# A minibinder for the strand and loop of YafP

A valine on a loop of YafP, a putative bacterial N-acetyltransferase, lay between the two helices of the starting 63-residue minibinder. The site ran from a strand into this loop, which also held a phenylalanine, two glycines and two arginines. All structures and outcomes here were computed, and none was tested by experiment.

Target sequence: MAGVELRAYTDDDAAATLGVFQRAIRETASRDYTPEQIAVWAPEEVDTERWAARRAGAGTVVAVVDDAVAGFTDLGEDGYIDMMFVDSTHARRGIATALLDHVVSTAVGRGLTELTVHASLTAKPFFAKHQFTVEAQQFPVRGGVRMTNFRMRRVLGAQR

Starting binder: MSKFTPEEKEELEEAFNEIAREVMAEVWRFFRENEPDEEKADKAYEELYEAFTEDFERFVYNN

Predicted complex (target, then binder):
């Protein structure tokens, strides 16, 4: 984990987080999804103001490596993780684990008893390795295209 | 010409996806409890989920 630092998102991170999102989907998730699914999930044209507002409103945390944003995630008040993405150029450096460890620590500190996520086909093995279990396979519609993800849940131990 | 704006389509999709998730989570449990062949269960579940969503997709997107 050397060289991975976590910090709060600021408005200056909007472009970098969008780039991480798009690259992670187009370059890594494309192994598990059709081109049509990738196109609706990470479209070429994005309302950047809407993107920035959503990231700021989600309490986003960024992972920084060598002064570059290499990943980001969030945590809702109810324990829902909406997004977790790692830049394809920084894969296998433990960034996803660092982000999840931070989310777990934050959730425990808030007194939450569980975390939930709707994990992609691509992300499912990562969450399964980190104590999440599948509660259901799901096929949400996005942009008129049927996607595949998994509702997964991790029970949080309250022991210190 | 679409009956719905892009924003309205997004809102309808979000509402539909919420409802479908809750309904189909119970169906998922049913198959896991009653069909030991996971491949067969997954196929049947997916077919039922698709049937459940088909008219929604057609209505909203004019497909």
């Amino acid at each position: 984990m050397a060289g991975v630092e976590l910090r709060a998102y600021t408005d200056d991170d909007a472009a970098a987080t969008l780039g991480v999102f798009q690259r992670a989907i187009r370059e890594t998730a494309s192994r598990d999804y059709t081109p049509e699914q990738i196109a609706v999930w990470a479209p070429e044209e994005v309302d950047t103001e809407r993107w920035a507002a959503r990231r700021a409103g989600a309490g986003t945390v960024v992972a920084v490596v060598d002064d570059a944003v290499a990943g980001f995630t969030d945590l809702g008040e109810d324990g829902y993780i909406d997004m977790m993405f790692v830049d394809s150029t920084h894969a296998r450096r433990g960034i996803a684990t660092a982000l999840l460890d931070h989310v777990v620590s934050t959730a425990v500190g808030r007194g939450l008893t569980e975390l939930t996520v709707h994990a992609s086909l691509t992300a499912k093995p990562f969450f399964a390795k980190h104590q999440f279990t599948v509660e259901a396979q799901q096929f949400p519609v996005r942009g008129g295209v049927r996607m595949t993800n998994f509702r997964m849940r991790r029970v949080l131990g309250a022991q210190r | 010409m679409s009956k719905f704006t892009p924003e309205e389509k997004e809102e309808l999709e979000e509402a539909f996806n919420e409802i479908a998730r809750e309904v189909m989570a119970e169906v998922w449990r049913f198959f896991r409890e009653n069909e030991p062949d996971e491949e067969k269960a997954d196929k049947a579940y997916e077919e039922l989920y698709e049937a459940f969503t088909e008219d929604f997709e057609r209505f909203v997107y004019n497909n």

Each design made one replacement in the template, meaning the best binder up to that point. Residues numbered above 100 belong to the target, and lower numbers belong to the binder unless marked otherwise.

## Helix 2 along the loop

Y61K left predicted binding about the same. Near the end of helix 2, Tyr61 had rested against Gly143 and Gly144 and hydrogen-bonded to the Gly144 backbone. Lysine lost that bond but still touched Gly144, as Val60 now did, and formed a salt bridge with the target's Glu36. The exchange appeared to be even, and tyrosine stayed.

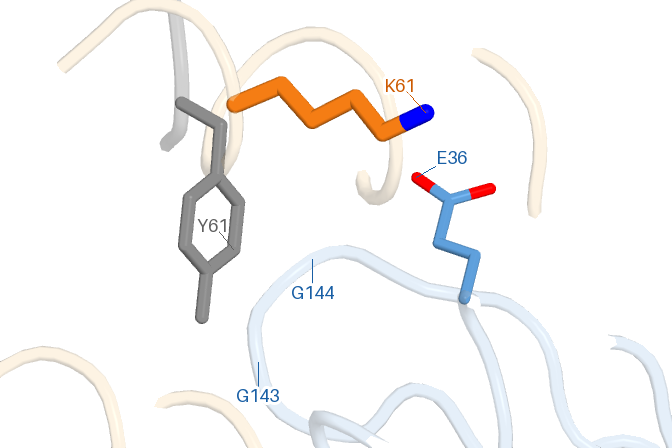
Y61K beside target Glu36, Gly143 and Gly144, with the old side chain gray, the new one orange and target residues blue. Throughout, dashed lines are the polar contacts of just the one model drawn; the text goes by what most predictions agree on, which may be fewer bonds.

T53I was predicted to strengthen binding and entered the template. Thr53 had no stable partner, whereas isoleucine packed against Val141 and Arg146. The larger nonpolar side chain probably suited the valine and the arginine's hydrocarbon stem, outweighing the packing lost by Glu50, Glu57 and Tyr61.

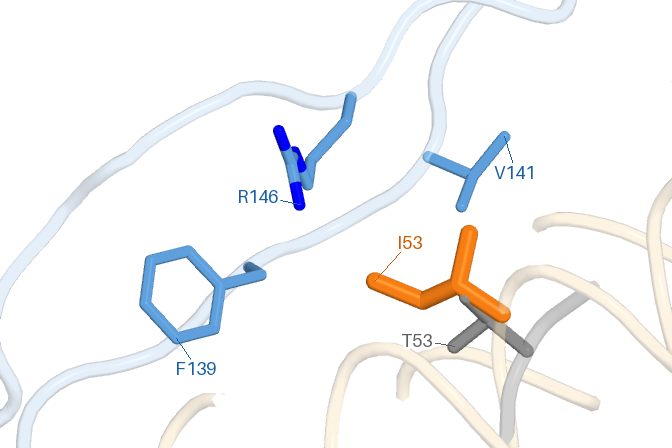
T53I with target Phe139, Val141 and Arg146.

I53V ranked lower, so isoleucine remained. One carbon shorter, valine reached Arg146 but not Val141. Phe56 moved into contact with Val141, while Glu50 lost its salt bridge to Arg146. Valine and threonine are similar in size, which suggested that this position needed isoleucine's reach.

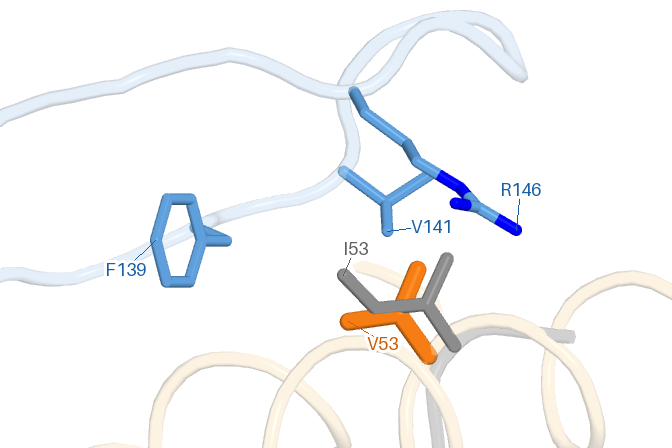
I53V with target Phe139, Val141 and Arg146.

## Helix 1 at the strands and loop tip

A25R came out ahead in the prediction and was carried forward. Ala25 had only grazed Ala136 and Arg151, while arginine lay against Arg151 despite their like charges. Arginines can stack their flat ends, so the added contact may have outweighed the repulsion.

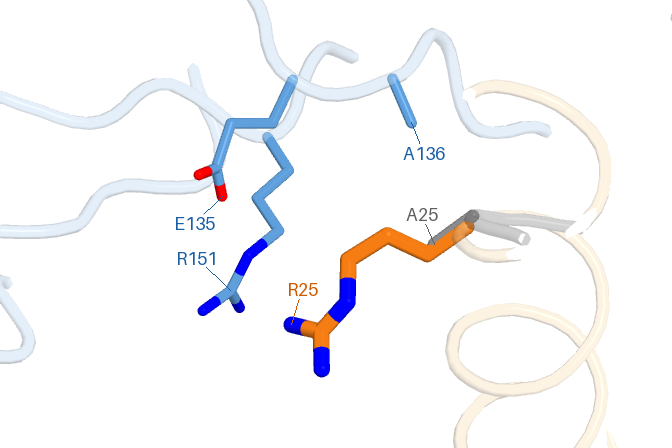
A25R near target Glu135, Ala136 and Arg151.

E13G was predicted to weaken binding greatly. Glu13 had lain along Val141, Arg142 and Gly143 and hydrogen-bonded to the backbones of Gly143 and Gly144. The glycine design could not be placed reliably on the target. Removing the side chain probably released the loop tip, and glycine may also have loosened the helix.

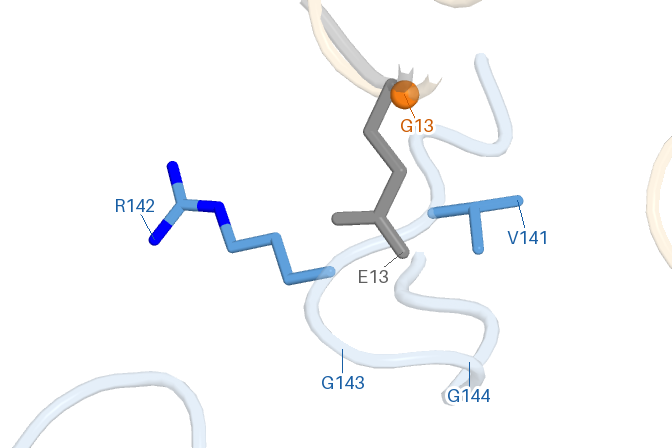
E13G at the target loop from Val141 to Gly144.

## Helix 2 near Phe139 and Arg146

E46K was expected to help, and it joined the template. Glu46 had touched Phe139 and paired with Arg146. Lysine kept the Phe139 contact, Arg146 formed a salt bridge with Glu57 instead, and Glu13 stopped packing against Gly143. Removing one acid from this very acidic helix may have freed Arg146 for a better-placed partner.

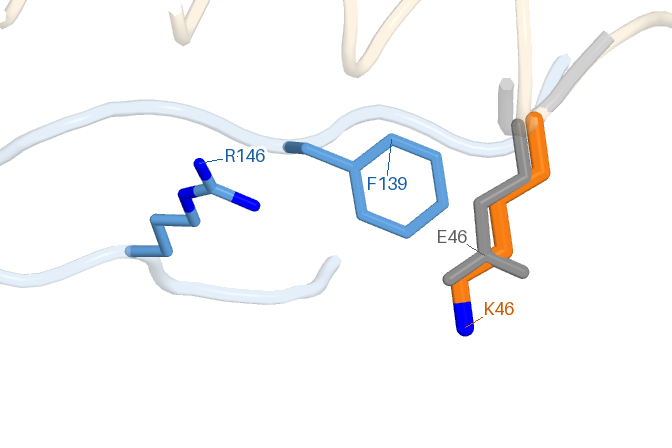
E46K beside target Phe139 and Arg146.

E54D made little difference to the ranking and was not kept. Glu54 had only brushed Arg146, and aspartate formed a salt bridge with it. With Glu57 already paired there, a second acid may have had little to add.

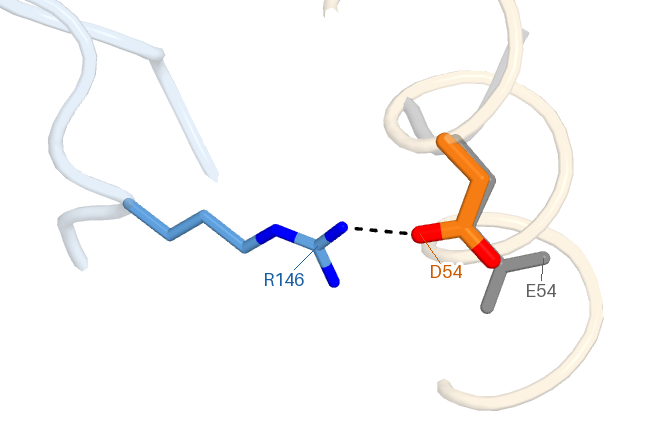
E54D beside target Arg146.

E57P ranked far lower. Proline touched Val141 and Gly144 but gave up the Arg146 salt bridge. Although contacts appeared elsewhere, including one between Glu14 and the target's Arg54, Trp28 left Gln137 and Tyr49 lost its hydrogen bond to the Phe139 backbone. Beyond removing the charge, proline probably distorted helix 2.

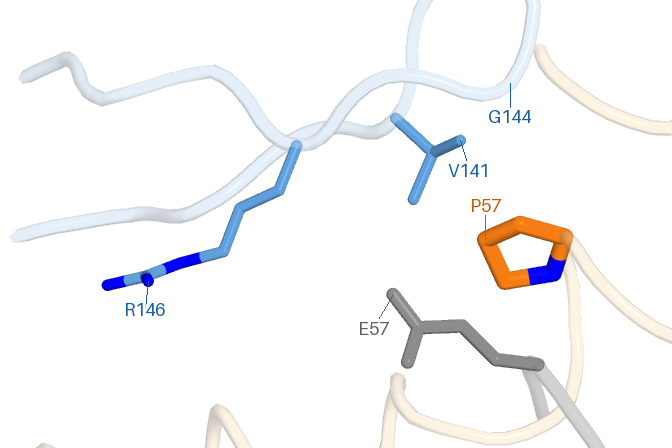
E57P with target Val141, Gly144 and Arg146.

E50W came out level with the template, which stayed unchanged. Glu50 had by then only a marginal contact with Arg146, and tryptophan settled against Phe139. Lys46 and Tyr49 already covered that ring, perhaps leaving little to gain.

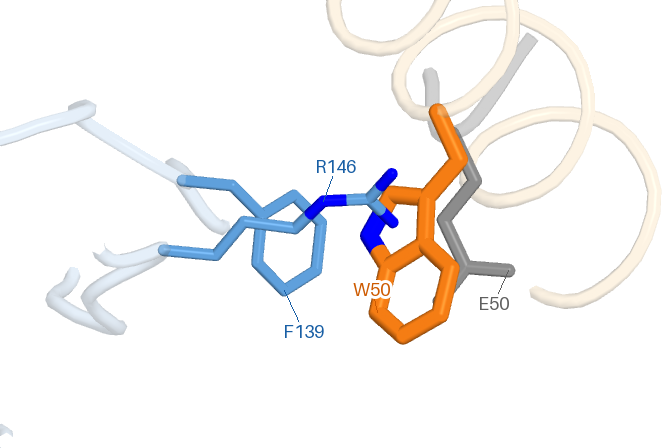
E50W near target Phe139 and Arg146.

## Either side of Val141

F16I was predicted to diminish binding sharply. Phe16 had met Val141 from helix 1, but isoleucine made no lasting target contact. Ile53 also lost Val141, and Tyr61 lost its bond to Gly144. New packing by Glu50 and Glu57 did not compensate, suggesting that the ring helped seat the loop between the helices.

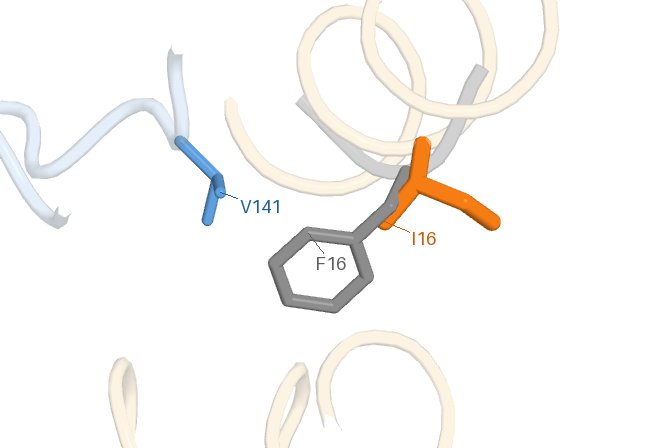
F16I beside target Val141.

E57D fell far behind in the prediction. Aspartate kept the charge but, being one methylene shorter, lost the Arg146 salt bridge and only skimmed Val141. Together with the proline result, this pointed to a need for an acid long enough to reach the arginine.

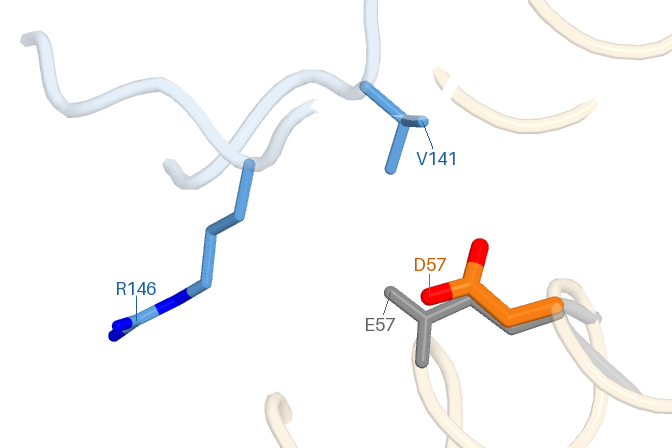
E57D with target Val141 and Arg146.

## Along the face of helix 1

W28Y was expected to hurt binding. Trp28 had spanned the strand from Val134 to Gln137 and hydrogen-bonded to the Glu135 backbone. Tyrosine covered only Glu135 and Ala136 and lacked that bond. A new salt bridge from Glu14 to the target's Arg50 apparently could not make up for the broad indole ring.

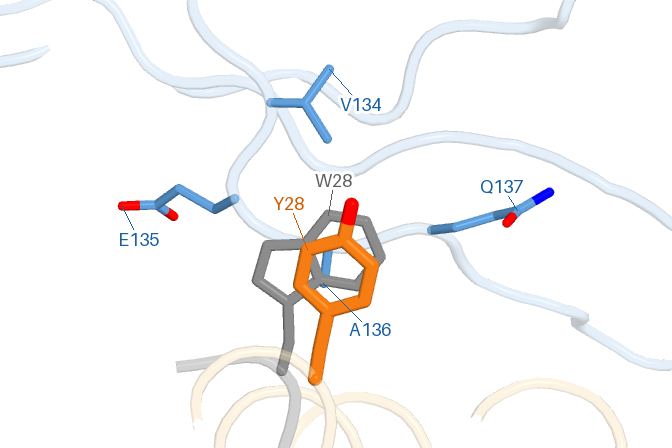
W28Y over the target strand from Val134 to Gln137.

With E13H, predicted binding dropped steeply. Histidine still touched Val141 but lost Arg142 and the hydrogen bonds to both glycines, and Tyr61 came away from Gly144. The ring seemed unable to copy a carboxylate, whose two oxygens can accept bonds from neighboring backbone NH groups.

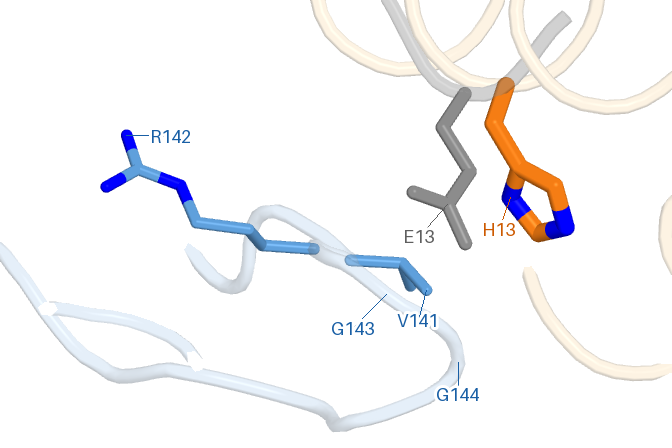
E13H at the target loop from Val141 to Gly144.

R21K ranked about the same and was not adopted. Lysine lay against His118 and Gln138 as arginine had, and Arg25 gained a salt bridge to Glu135. Either long, basic side chain appeared adequate.

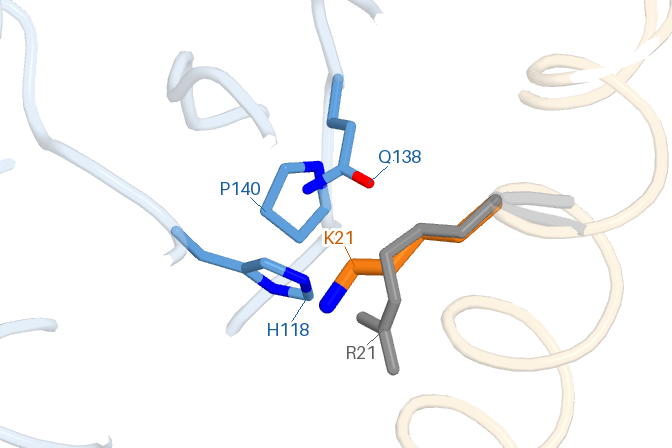
R21K with target His118, Gln138 and Pro140.

## Helix 2 at Gln137

Y45V was predicted to weaken binding severely. Tyr45 had packed against Gln137 and hydrogen-bonded to its backbone. Valine held no stable contact, probably because it was too short and had no polar group, and Ile53 slipped off Val141.

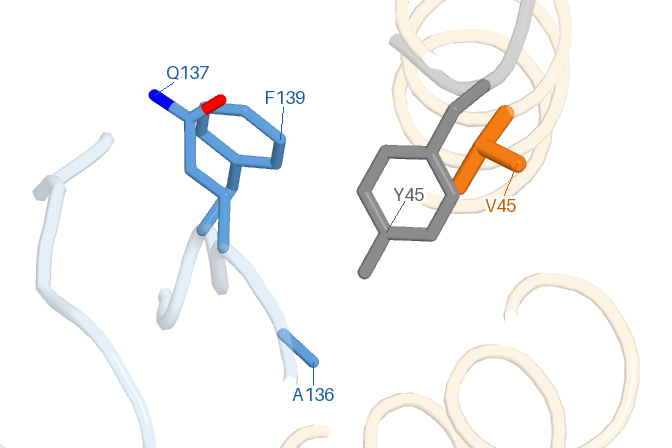
Y45V near target Ala136, Gln137 and Phe139.

Y45H left the prediction essentially unchanged, and tyrosine was retained. Histidine both packed against Gln137 and hydrogen-bonded to it. The contrast with valine suggested that a ring with a polar group was what mattered.

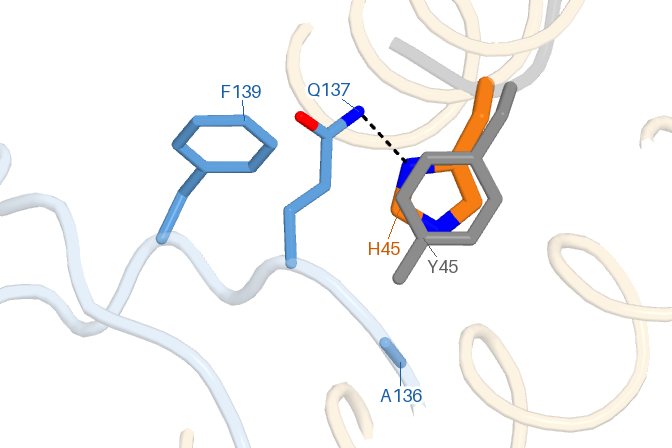
Y45H near target Ala136, Gln137 and Phe139.

## Charged positions on helix 1

R21F neither helped nor hurt appreciably in the prediction, so arginine stayed. Phenylalanine kept Gln138 and exchanged His118 for Glu135, Ala136 and Arg151, while Ile53 lost Val141. Position 21 thus seemed to accept large side chains with or without a charge.

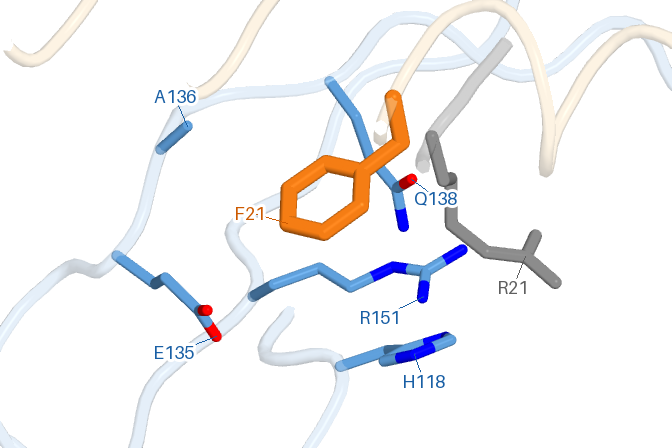
R21F among target His118, Glu135, Ala136, Gln138 and Arg151.

E13N ranked far below the template. Asparagine touched Val141, against which Asn17 now also packed, but the Arg142 contact and the bonds to Gly143 and Gly144 were gone. Like glycine and histidine, it apparently lacked the combination of reach and negative charge that suited the loop tip.

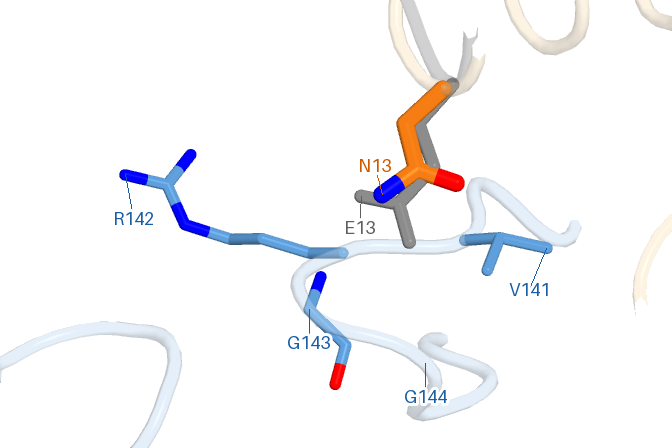
E13N at the target loop from Val141 to Gly144.

R25E was predicted to diminish binding. Glutamate kept the packing against Arg151 and turned a like-charge pair into a salt bridge, so the contacts did not explain the result. Pairing opposite charges was no guarantee of a higher rank.

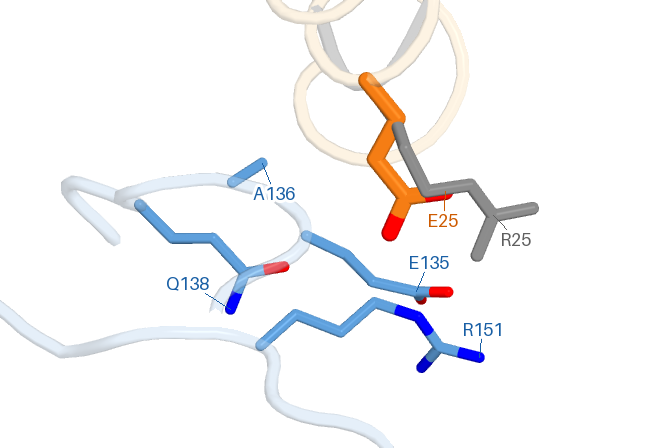
R25E with target Glu135, Ala136, Gln138 and Arg151.

## The whole interface

The best design carried A25R+E46K+T53I. It ranked far above the starting binder, and its interface was predicted with confidence.

Final binder: MSKFTPEEKEELEEAFNEIAREVMREVWRFFRENEPDEEKADKAYKELYEAFIEDFERFVYNN

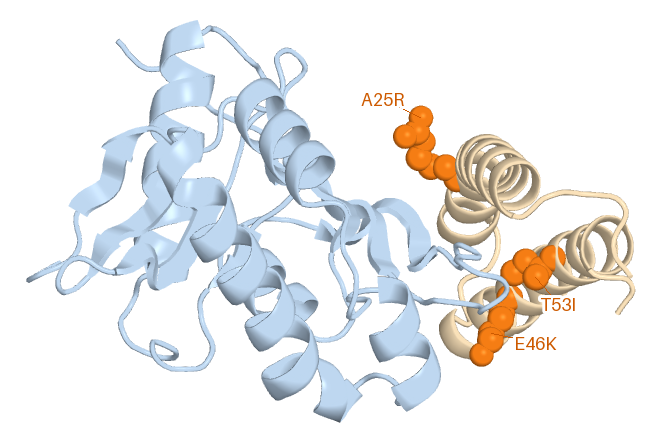
The final complex, with the target pale blue, the binder pale orange and the A25R+E46K+T53I side chains as orange spheres.

At the loop, the predictions favored a grip from both helices. Glu13 bonded to the backbone of Gly143 and Gly144, the large nonpolar Phe16 and Ile53 flanked Val141, and Glu57 reached Arg146, a pairing that appeared with lysine at position 46. Asn17 and Tyr49 added bonds to the target backbone but were never varied.

Along the strands, the predictions favored tryptophan at binder position 28, a hydrogen-bonding ring such as tyrosine or histidine at 45, and arginine over alanine or glutamate at 25. Positions 21, 50, 54 and 61 tolerated the replacements tried. The changes to avoid for predicted binding were replacing Glu13, putting proline or aspartate at 57, removing the ring at 16 or 45, and shrinking the side chain at 28 or 53.